# Side-chain substitutions in a minibinder against a Nocardioides phosphodiesterase

The surface that the binder covers on this Nocardioides phosphodiesterase is largely nonpolar, with loops rich in leucine, isoleucine and proline and several basic residues nearby. The binder is a 65-residue miniprotein of three helices. All structures and outcomes here are computed, and none has been checked by experiment.

Target sequence, possibly one domain of the enzyme: MPLLTAAVRGASSVGGAVLCGATRALAAVRPAAKPLHPQGRVLEACLYRHGVEPPLGVEFLDTVSTDEVVVRESRAIGLPRQLPDIHGLAIKMTNADGTTGDLLFATTGSGRLSRFVLTFSKSTYGRPLTTLLPYSTSAGPIVLGARAVGFSTVELRCSVGDGEWRHFADLRLSETVGADQDISFDPVRNQLPGLEQYGWVTRLRAPAYEEARESRSE

Starting binder sequence: MKLFKEYLSETKNPEKKEIKKARYKAFKKSYKKYEKPILKYFGSYSSEEVLSYLFEKVISFALGQ

This is the structural model for those sequences.
Amino acid sequence: MPLLTAAVRGASSVGGAVLCGATRALAAVRPAAKPLHPQGRVLEACLYRHGVEPPLGVEFLDTVSTDEVVVRESRAIGLPRQLPDIHGLAIKMTNADGTTGDLLFATTGSGRLSRFVLTFSKSTYGRPLTTLLPYSTSAGPIVLGARAVGFSTVELRCSVGDGEWRHFADLRLSETVGADQDISFDPVRNQLPGLEQYGWVTRLRAPAYEEARESRSE
Amino acid sequence: MKLFKEYLSETKNPEKKEIKKARYKAFKKSYKKYEKPILKYFGSYSSEEVLSYLFEKVISFALGQ
Repeated sequence: MPLLTAAVRGASSVGGAVLCGATRALAAVRPAAKPLHPQGRVLEACLYRHGVEPPLGVEFLDTVSTDEVVVRESRAIGLPRQLPDIHGLAIKMTNADGTTGDLLFATTGSGRLSRFVLTFSKSTYGRPLTTLLPYSTSAGPIVLGARAVGFSTVELRCSVGDGEWRHFADLRLSETVGADQDISFDPVRNQLPGLEQYGWVTRLRAPAYEEARESRSE
Repeated sequence: MKLFKEYLSETKNPEKKEIKKARYKAFKKSYKKYEKPILKYFGSYSSEEVLSYLFEKVISFALGQ
């Protein structure tokens, strides 16, 4: 796993600082000729966790539970609907201790390396989704995956590193769109039990997130 | 507009530079499947400018959502 681990870590150490500066510079010099409209919709759903077998020693993945959750499907770039986009799937749930847990997926591949590569898709579930970056767990680095397996059912999977995918839950989507409410997701603050953010992931997210907020504020 | 090669020249760590190139190449492969209609939407920009811009937007999304 050295090449794969190095690829993920290298992106975090350099990407955070460089990305923030580059994004602001590009926006300042020559704005896009056409507007981009990042869009999302909010759905209610049920998360049926049957637990991974055999257990990994990671509470979220090992627990059998049925949870009512809020889901957001999104188009990240904001290209017109006739064009493909990078799609997002976000899940907000309440942990057993009453705290909030947030889980974010984006369209990627699902193979050993491609699970770490963002890909264009015509729809939210037109291609596999993963958490892109690994979680730190007692079982080592874990990546989560999602894929549609039925009309309203999304299969959730986990993998230690670039290993095999193991099914641990089904997400059942409602046809009901959630109320028009401002819902935000923060997987750094709102962690799931046993799935921690690596320090380098936190550093990568913090500079980019803070710079984006500062450039939009007054 | 800053192109990807300018970003790459700012990265001094050779290992990190190779990782950044690999991520960009993989994204470019996906972009190329839809290049023609995407480029038409942007009009006056070159394909390389559009690709670099979209790569930066996607990285911001992956880090900041």

Each trial alters the incumbent, the best design so far, and is compared with it. Substitutions carry forward only when the variant ranks higher.

## I19F and I38F

In binder helix 2, I19 grazes target A6, G10 and A11, while I38 rests against target L79 and F120. What happens when both become phenylalanine?

The pair is predicted to be helpful, and the variant becomes the incumbent. The binder adopts a different pose, in which F38 meets target L83, P84 and F120 and F19 has no stable contact. An aromatic ring plausibly suits that nonpolar patch, but neither substitution can take the credit alone.

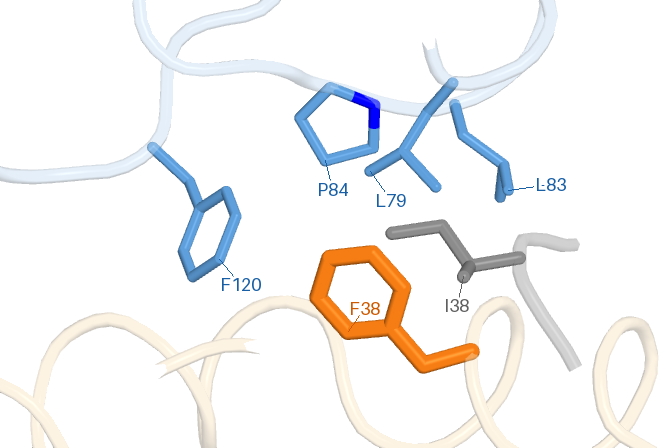
I38F beside target L79, L83, P84 and F120, with the old side chain in gray, the new one in orange and target residues in blue. These views use one predicted model apiece and draw its polar contacts as dashes; the text counts only contacts that most of the models share.

## M1E

The binder's first residue, M1, only brushes target R112 and D162. How does a glutamate fare there?

It ranks far lower, and M1 stays. The variant cannot be placed on the target with confidence, so there are no new contacts to interpret. Repulsion from target D162 is conceivable, but the faint original contacts do not explain so large a drop.

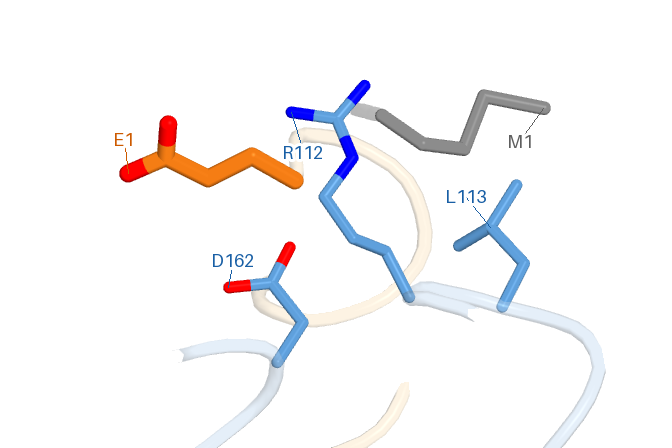
M1E with target R112, L113 and D162.

## Y53I

Y53, in binder helix 3, lies against target L26. Does exchanging its ring for isoleucine matter?

The substitution is predicted to be harmless, though it brings no gain and is not kept. I53 has no lasting contact. As the pose shifts, binder Y41 gains target L79 and binder Y34 loses target K122. The contact with L26 appears dispensable, or its loss is offset.

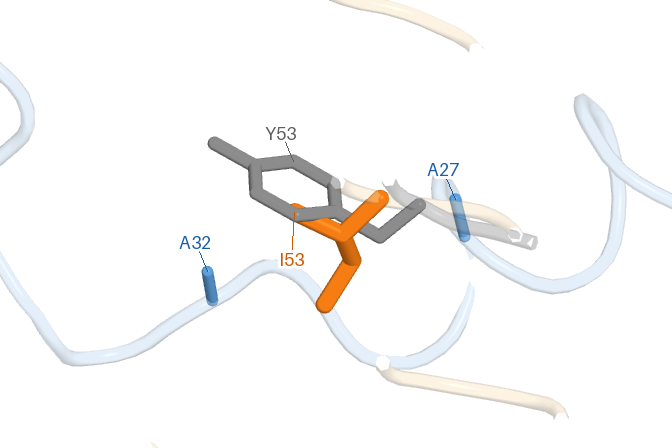
Y53I near target A27 and A32, with the old binder overlaid on the new pose.

## E49D

Binder E49, also in helix 3, has no consistent partner on the target. What follows from shortening it to aspartate?

The ranking is essentially unchanged, and the incumbent stands. D49 keeps the negative charge and, in a shifted pose, touches target V29, a contact that seems to add little.

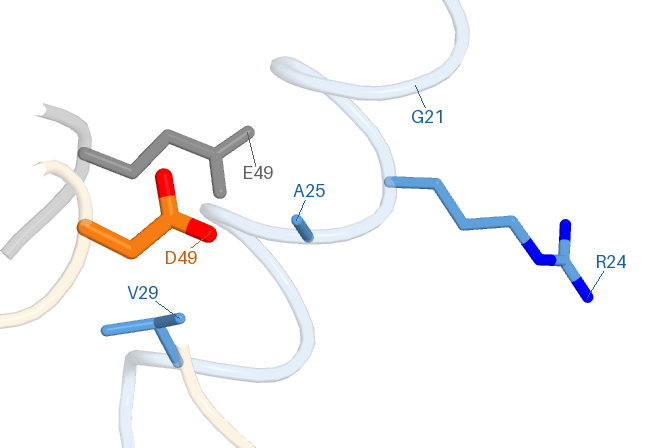
E49D with target G21, R24, A25 and V29.

## F27V and E49L

F27 in binder helix 2 sits against target F120, while binder E49 lacks a regular contact. What is the effect of valine at 27 together with leucine at 49?

The combination is computed to be strongly unfavorable and is dropped. V27 makes no stable contact, and L49 only skims target L26. The pose shifts, bringing binder Y7 onto target L204 and taking binder L54 off target L79. Lost aromatic packing against F120 is a plausible cause, although the leucine may share the blame.

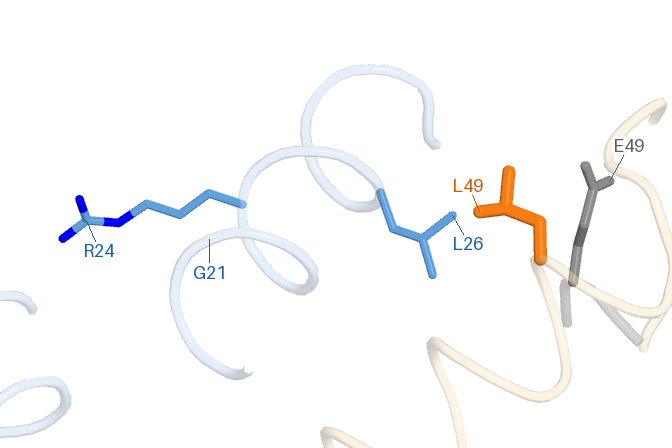
E49L with target G21, R24 and L26.

## K57D

K57 in binder helix 3 lies along target L36 and I77. How does the design respond to aspartate, which reverses the charge?

It ranks lower, so K57 remains. D57 forms a salt bridge with target R30, and the shifted pose puts binder Y45 on target L26 and binder F61 on target H87 and G88. However, the lysine's packing is gone, binder Y34 leaves target K122, and binder L54 leaves target L79. The new contacts apparently do not repay these losses.

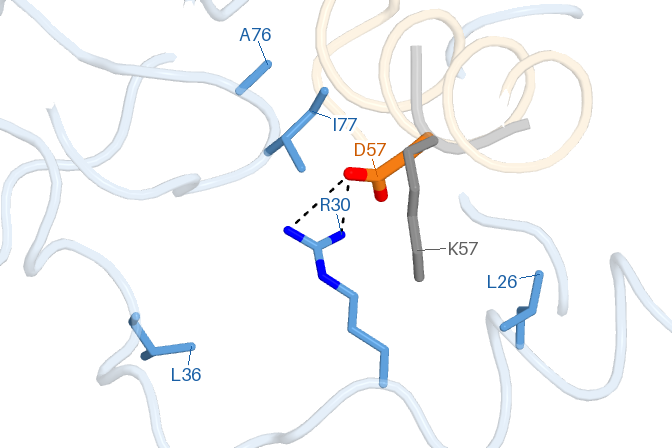
K57D among target L26, R30, L36, A76 and I77.

## K57L

What if the same binder lysine, with its contacts to target L36 and I77, becomes a nonpolar leucine?

This substitution is predicted to be harmful and is also discarded. L57 scarcely reaches target I77, and binder F61 loses target A106 as the pose moves. Both replacements are shorter than lysine and lack its positive charge, so reach, charge or both may matter here.

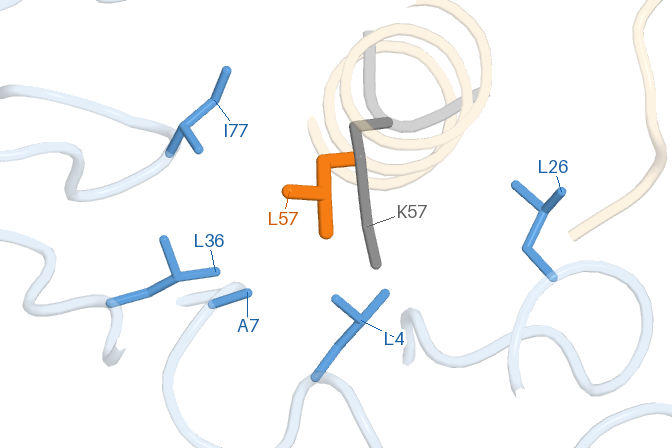
K57L among target L4, A7, L26, L36 and I77.

## G64S

G64, in the binder's C-terminal loop, makes no persistent contact with the target. What does a serine do there?

The change is computed to be neutral, leaving the incumbent in place. S64 grazes target A208 and Y209. With a shift in pose, binder F4 meets target G161 and binder Q65 meets target L104. The tail seems to tolerate a small polar side chain without profiting from it.

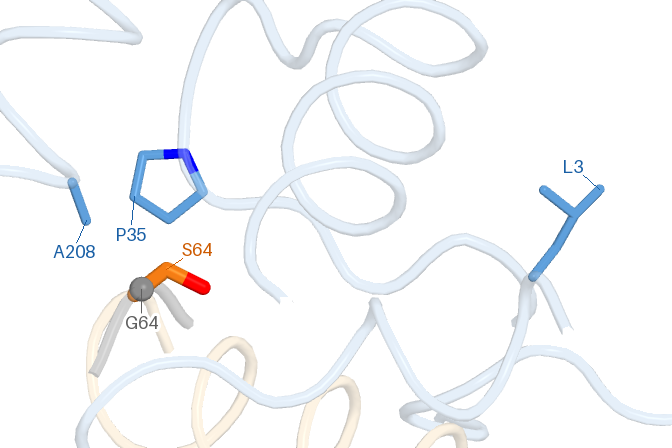
G64S with target L3, P35 and A208.

## Y7F

Y7 in binder helix 1 leans on target W200. What comes of removing its hydroxyl group?

The variant ranks about level with the incumbent and is not adopted. The pose shifts and F7 has no regular partner, which suggests that the contact with target W200 contributes little.

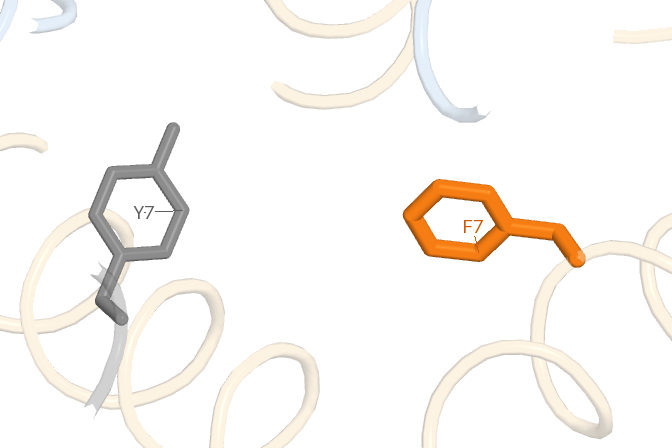
Y7F with the old binder overlaid on the new pose and no target residue near enough to draw.

## K16L

In the incumbent, K16 of helix 2 has no stable contact with the target. How does leucine perform in its place?

It ranks far higher, and this variant becomes the incumbent. L16 settles against target L204. In the shifted pose, binder F19 gains target L133 and L204, and binder E15 forms a salt bridge with target R203, while binder Y34 and F61 lose target K122 and A106, respectively. Leucine is easier to bury than a charged lysine, so it probably lets this end of the helix join a nonpolar cluster.

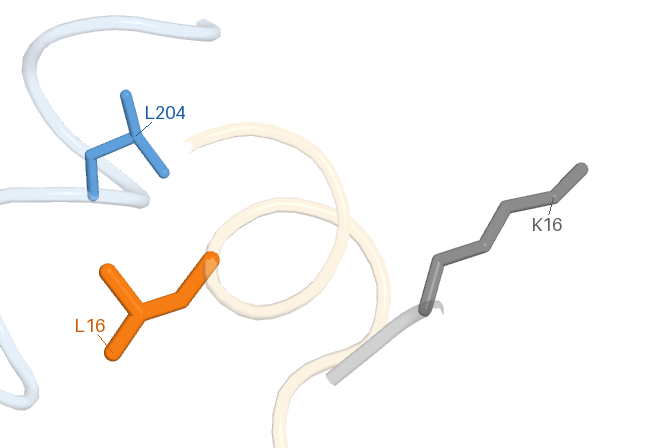
K16L beside target L204, with the old binder overlaid on the new pose.

## V58Y

V58 in binder helix 3 nestles among target I77, I86 and L118. What happens with a tyrosine there?

The substitution is computed to be unfavorable and is not carried forward. Y58 retains only target L118. The likely reason is that a bulky ring with a polar tip fits poorly in the nonpolar space that valine occupies.

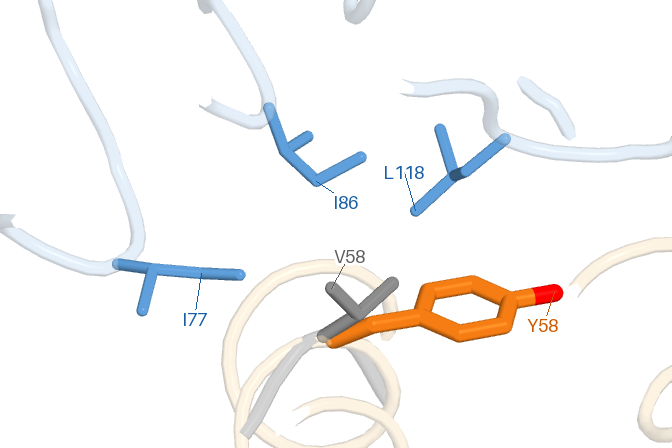
V58Y with target I77, I86 and L118.

## Y41K and L54V

Y41 in binder helix 2 contacts target K34, L79, P80 and L83, with a hydrogen bond from its backbone to K34 and another to the backbone of target P35. L54 in binder helix 3 touches target I77, L79 and F120. How do lysine at 41 and valine at 54 compare?

Together they are predicted to be harmful, and the incumbent holds. K41 keeps only target L79, whereas V54 keeps I77 and F120. The pose shifts, and binder Y31, P37 and F38 gain target F120, P84 and I77, respectively. Binder S30 loses target T119 and its hydrogen bond to F120, and binder F38 loses target L83. Thinner coverage of the nonpolar loop may explain the result, but the two effects cannot be separated.

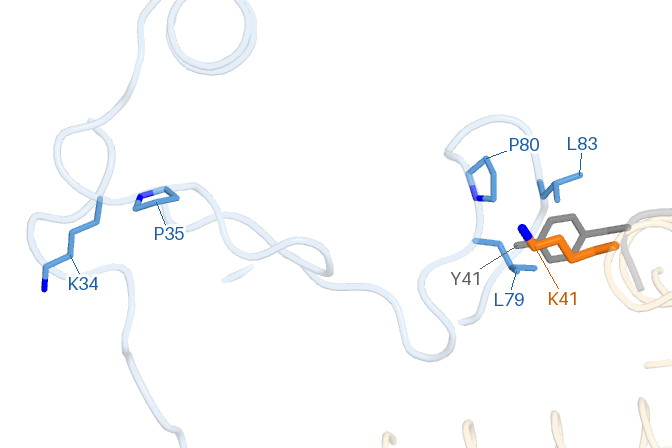
Y41K with target K34, P35, L79, P80 and L83.

## S30D

S30 in binder helix 2 touches target T119 and hydrogen-bonds to the backbone of target F120. What does aspartate change?

It is predicted to be harmless but no better, so S30 stays. D30 preserves both interactions, although the pose shifts and binder L54 and K57 lose target L79 and I77, respectively. Either small polar side chain seems able to serve here.

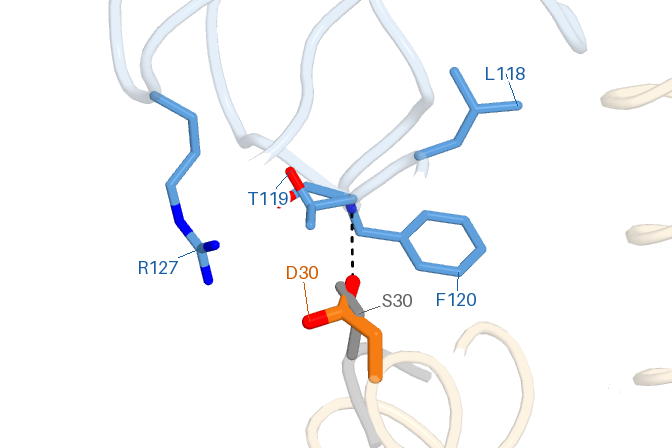
S30D with target L118, T119, F120 and R127.

## V58A

Binder V58 still contacts target I77, I86 and L118. What results from trimming it to alanine?

The variant ranks higher and takes over as the incumbent. A58 touches only target I86, but binder F27 gains target L118 and binder R23 hydrogen-bonds to the backbone of target F116. Binder P37 loses target L83, and binder Y41 gives up its packing with target K34 and its bond to P35. Taken with the tyrosine result, this suggests a tight site where a small residue lets its neighbors fit better.

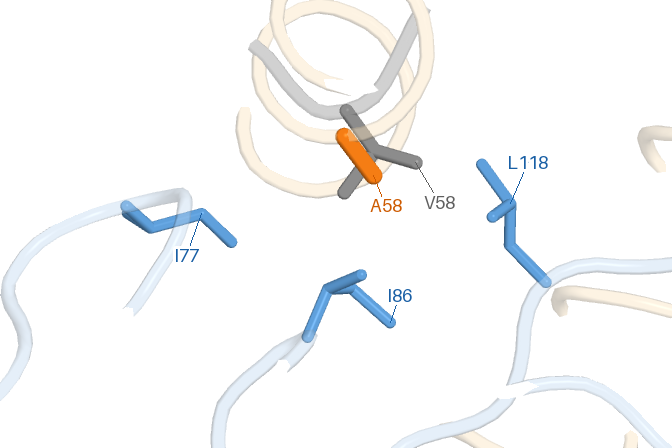
V58A with target I77, I86 and L118.

## F19Y

F19 in binder helix 2 now lies against target L132, L133 and L204. Does adding a hydroxyl to its ring make a difference?

The ranking hardly moves, and F19 is retained. Y19 contacts target L133 and L204 but not L132. In the shifted pose, binder Y41 regains target K34 and P35, and binder Y45 hydrogen-bonds to the backbone of target A32. Meanwhile, binder L63 loses target L204 and R205, and binder Q65 loses its bond to L204. These gains and losses may roughly cancel.

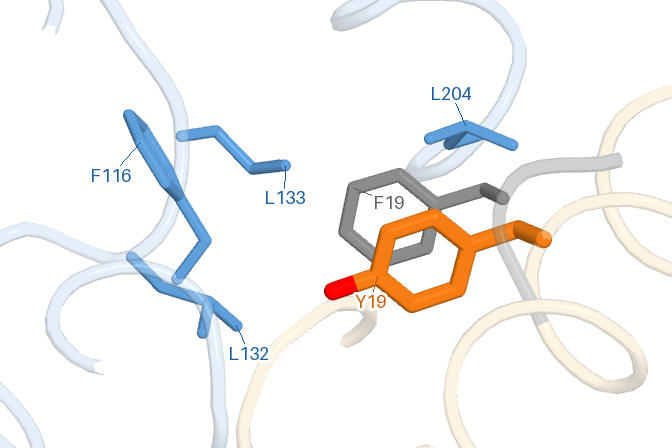
F19Y with target F116, L132, L133 and L204.

## The design with K16L, I19F, I38F and V58A

The best design overall carries these four substitutions. It ranks far higher than the start, and its interface is predicted with confidence.

Final binder sequence: MKLFKEYLSETKNPELKEFKKARYKAFKKSYKKYEKPFLKYFGSYSSEEVLSYLFEKAISFALGQ

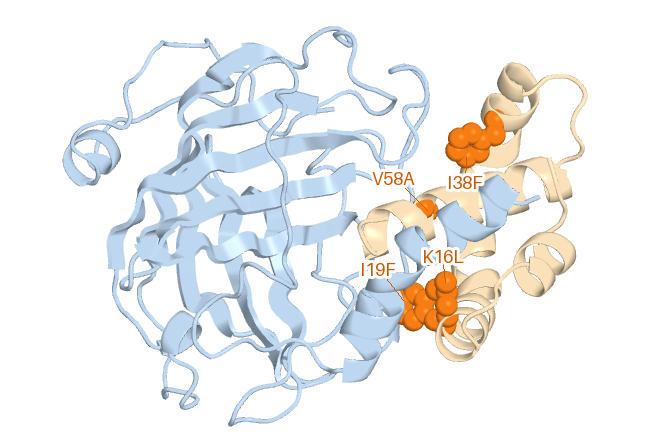
The whole final complex, with the target in pale blue, the binder in pale orange and the side chains that differ from the start as orange spheres.

## What this target wants from a binder

The predictions favor nonpolar coverage of two target patches. The first, around I77, L79, L83, P84, I86, L118 and F120, takes aromatic side chains at binder positions 27, 34, 38 and 41, leucine at 54 and a small alanine at 58. The second, made of L132, L133 and L204, takes leucine at binder positions 16 and 63 and an aromatic ring at 19, where phenylalanine and tyrosine rank alike. Leucine at 16 has the clearest individual support.

Polar contacts accompany this packing in the modelled complex. Binder E15 pairs with target R203, binder R23 bonds to the backbone of target F116, and serine or aspartate at binder position 30 bonds to the backbone of target F120. At binder position 57, lysine is favored over both aspartate and leucine, while positions 7, 49, 53 and 64 are indifferent to the single substitutions tried.

In the binder, the predictions argue against tyrosine at 58, glutamate at 1, and the paired changes F27V with E49L and Y41K with L54V, each of which removes an aromatic ring from the first patch.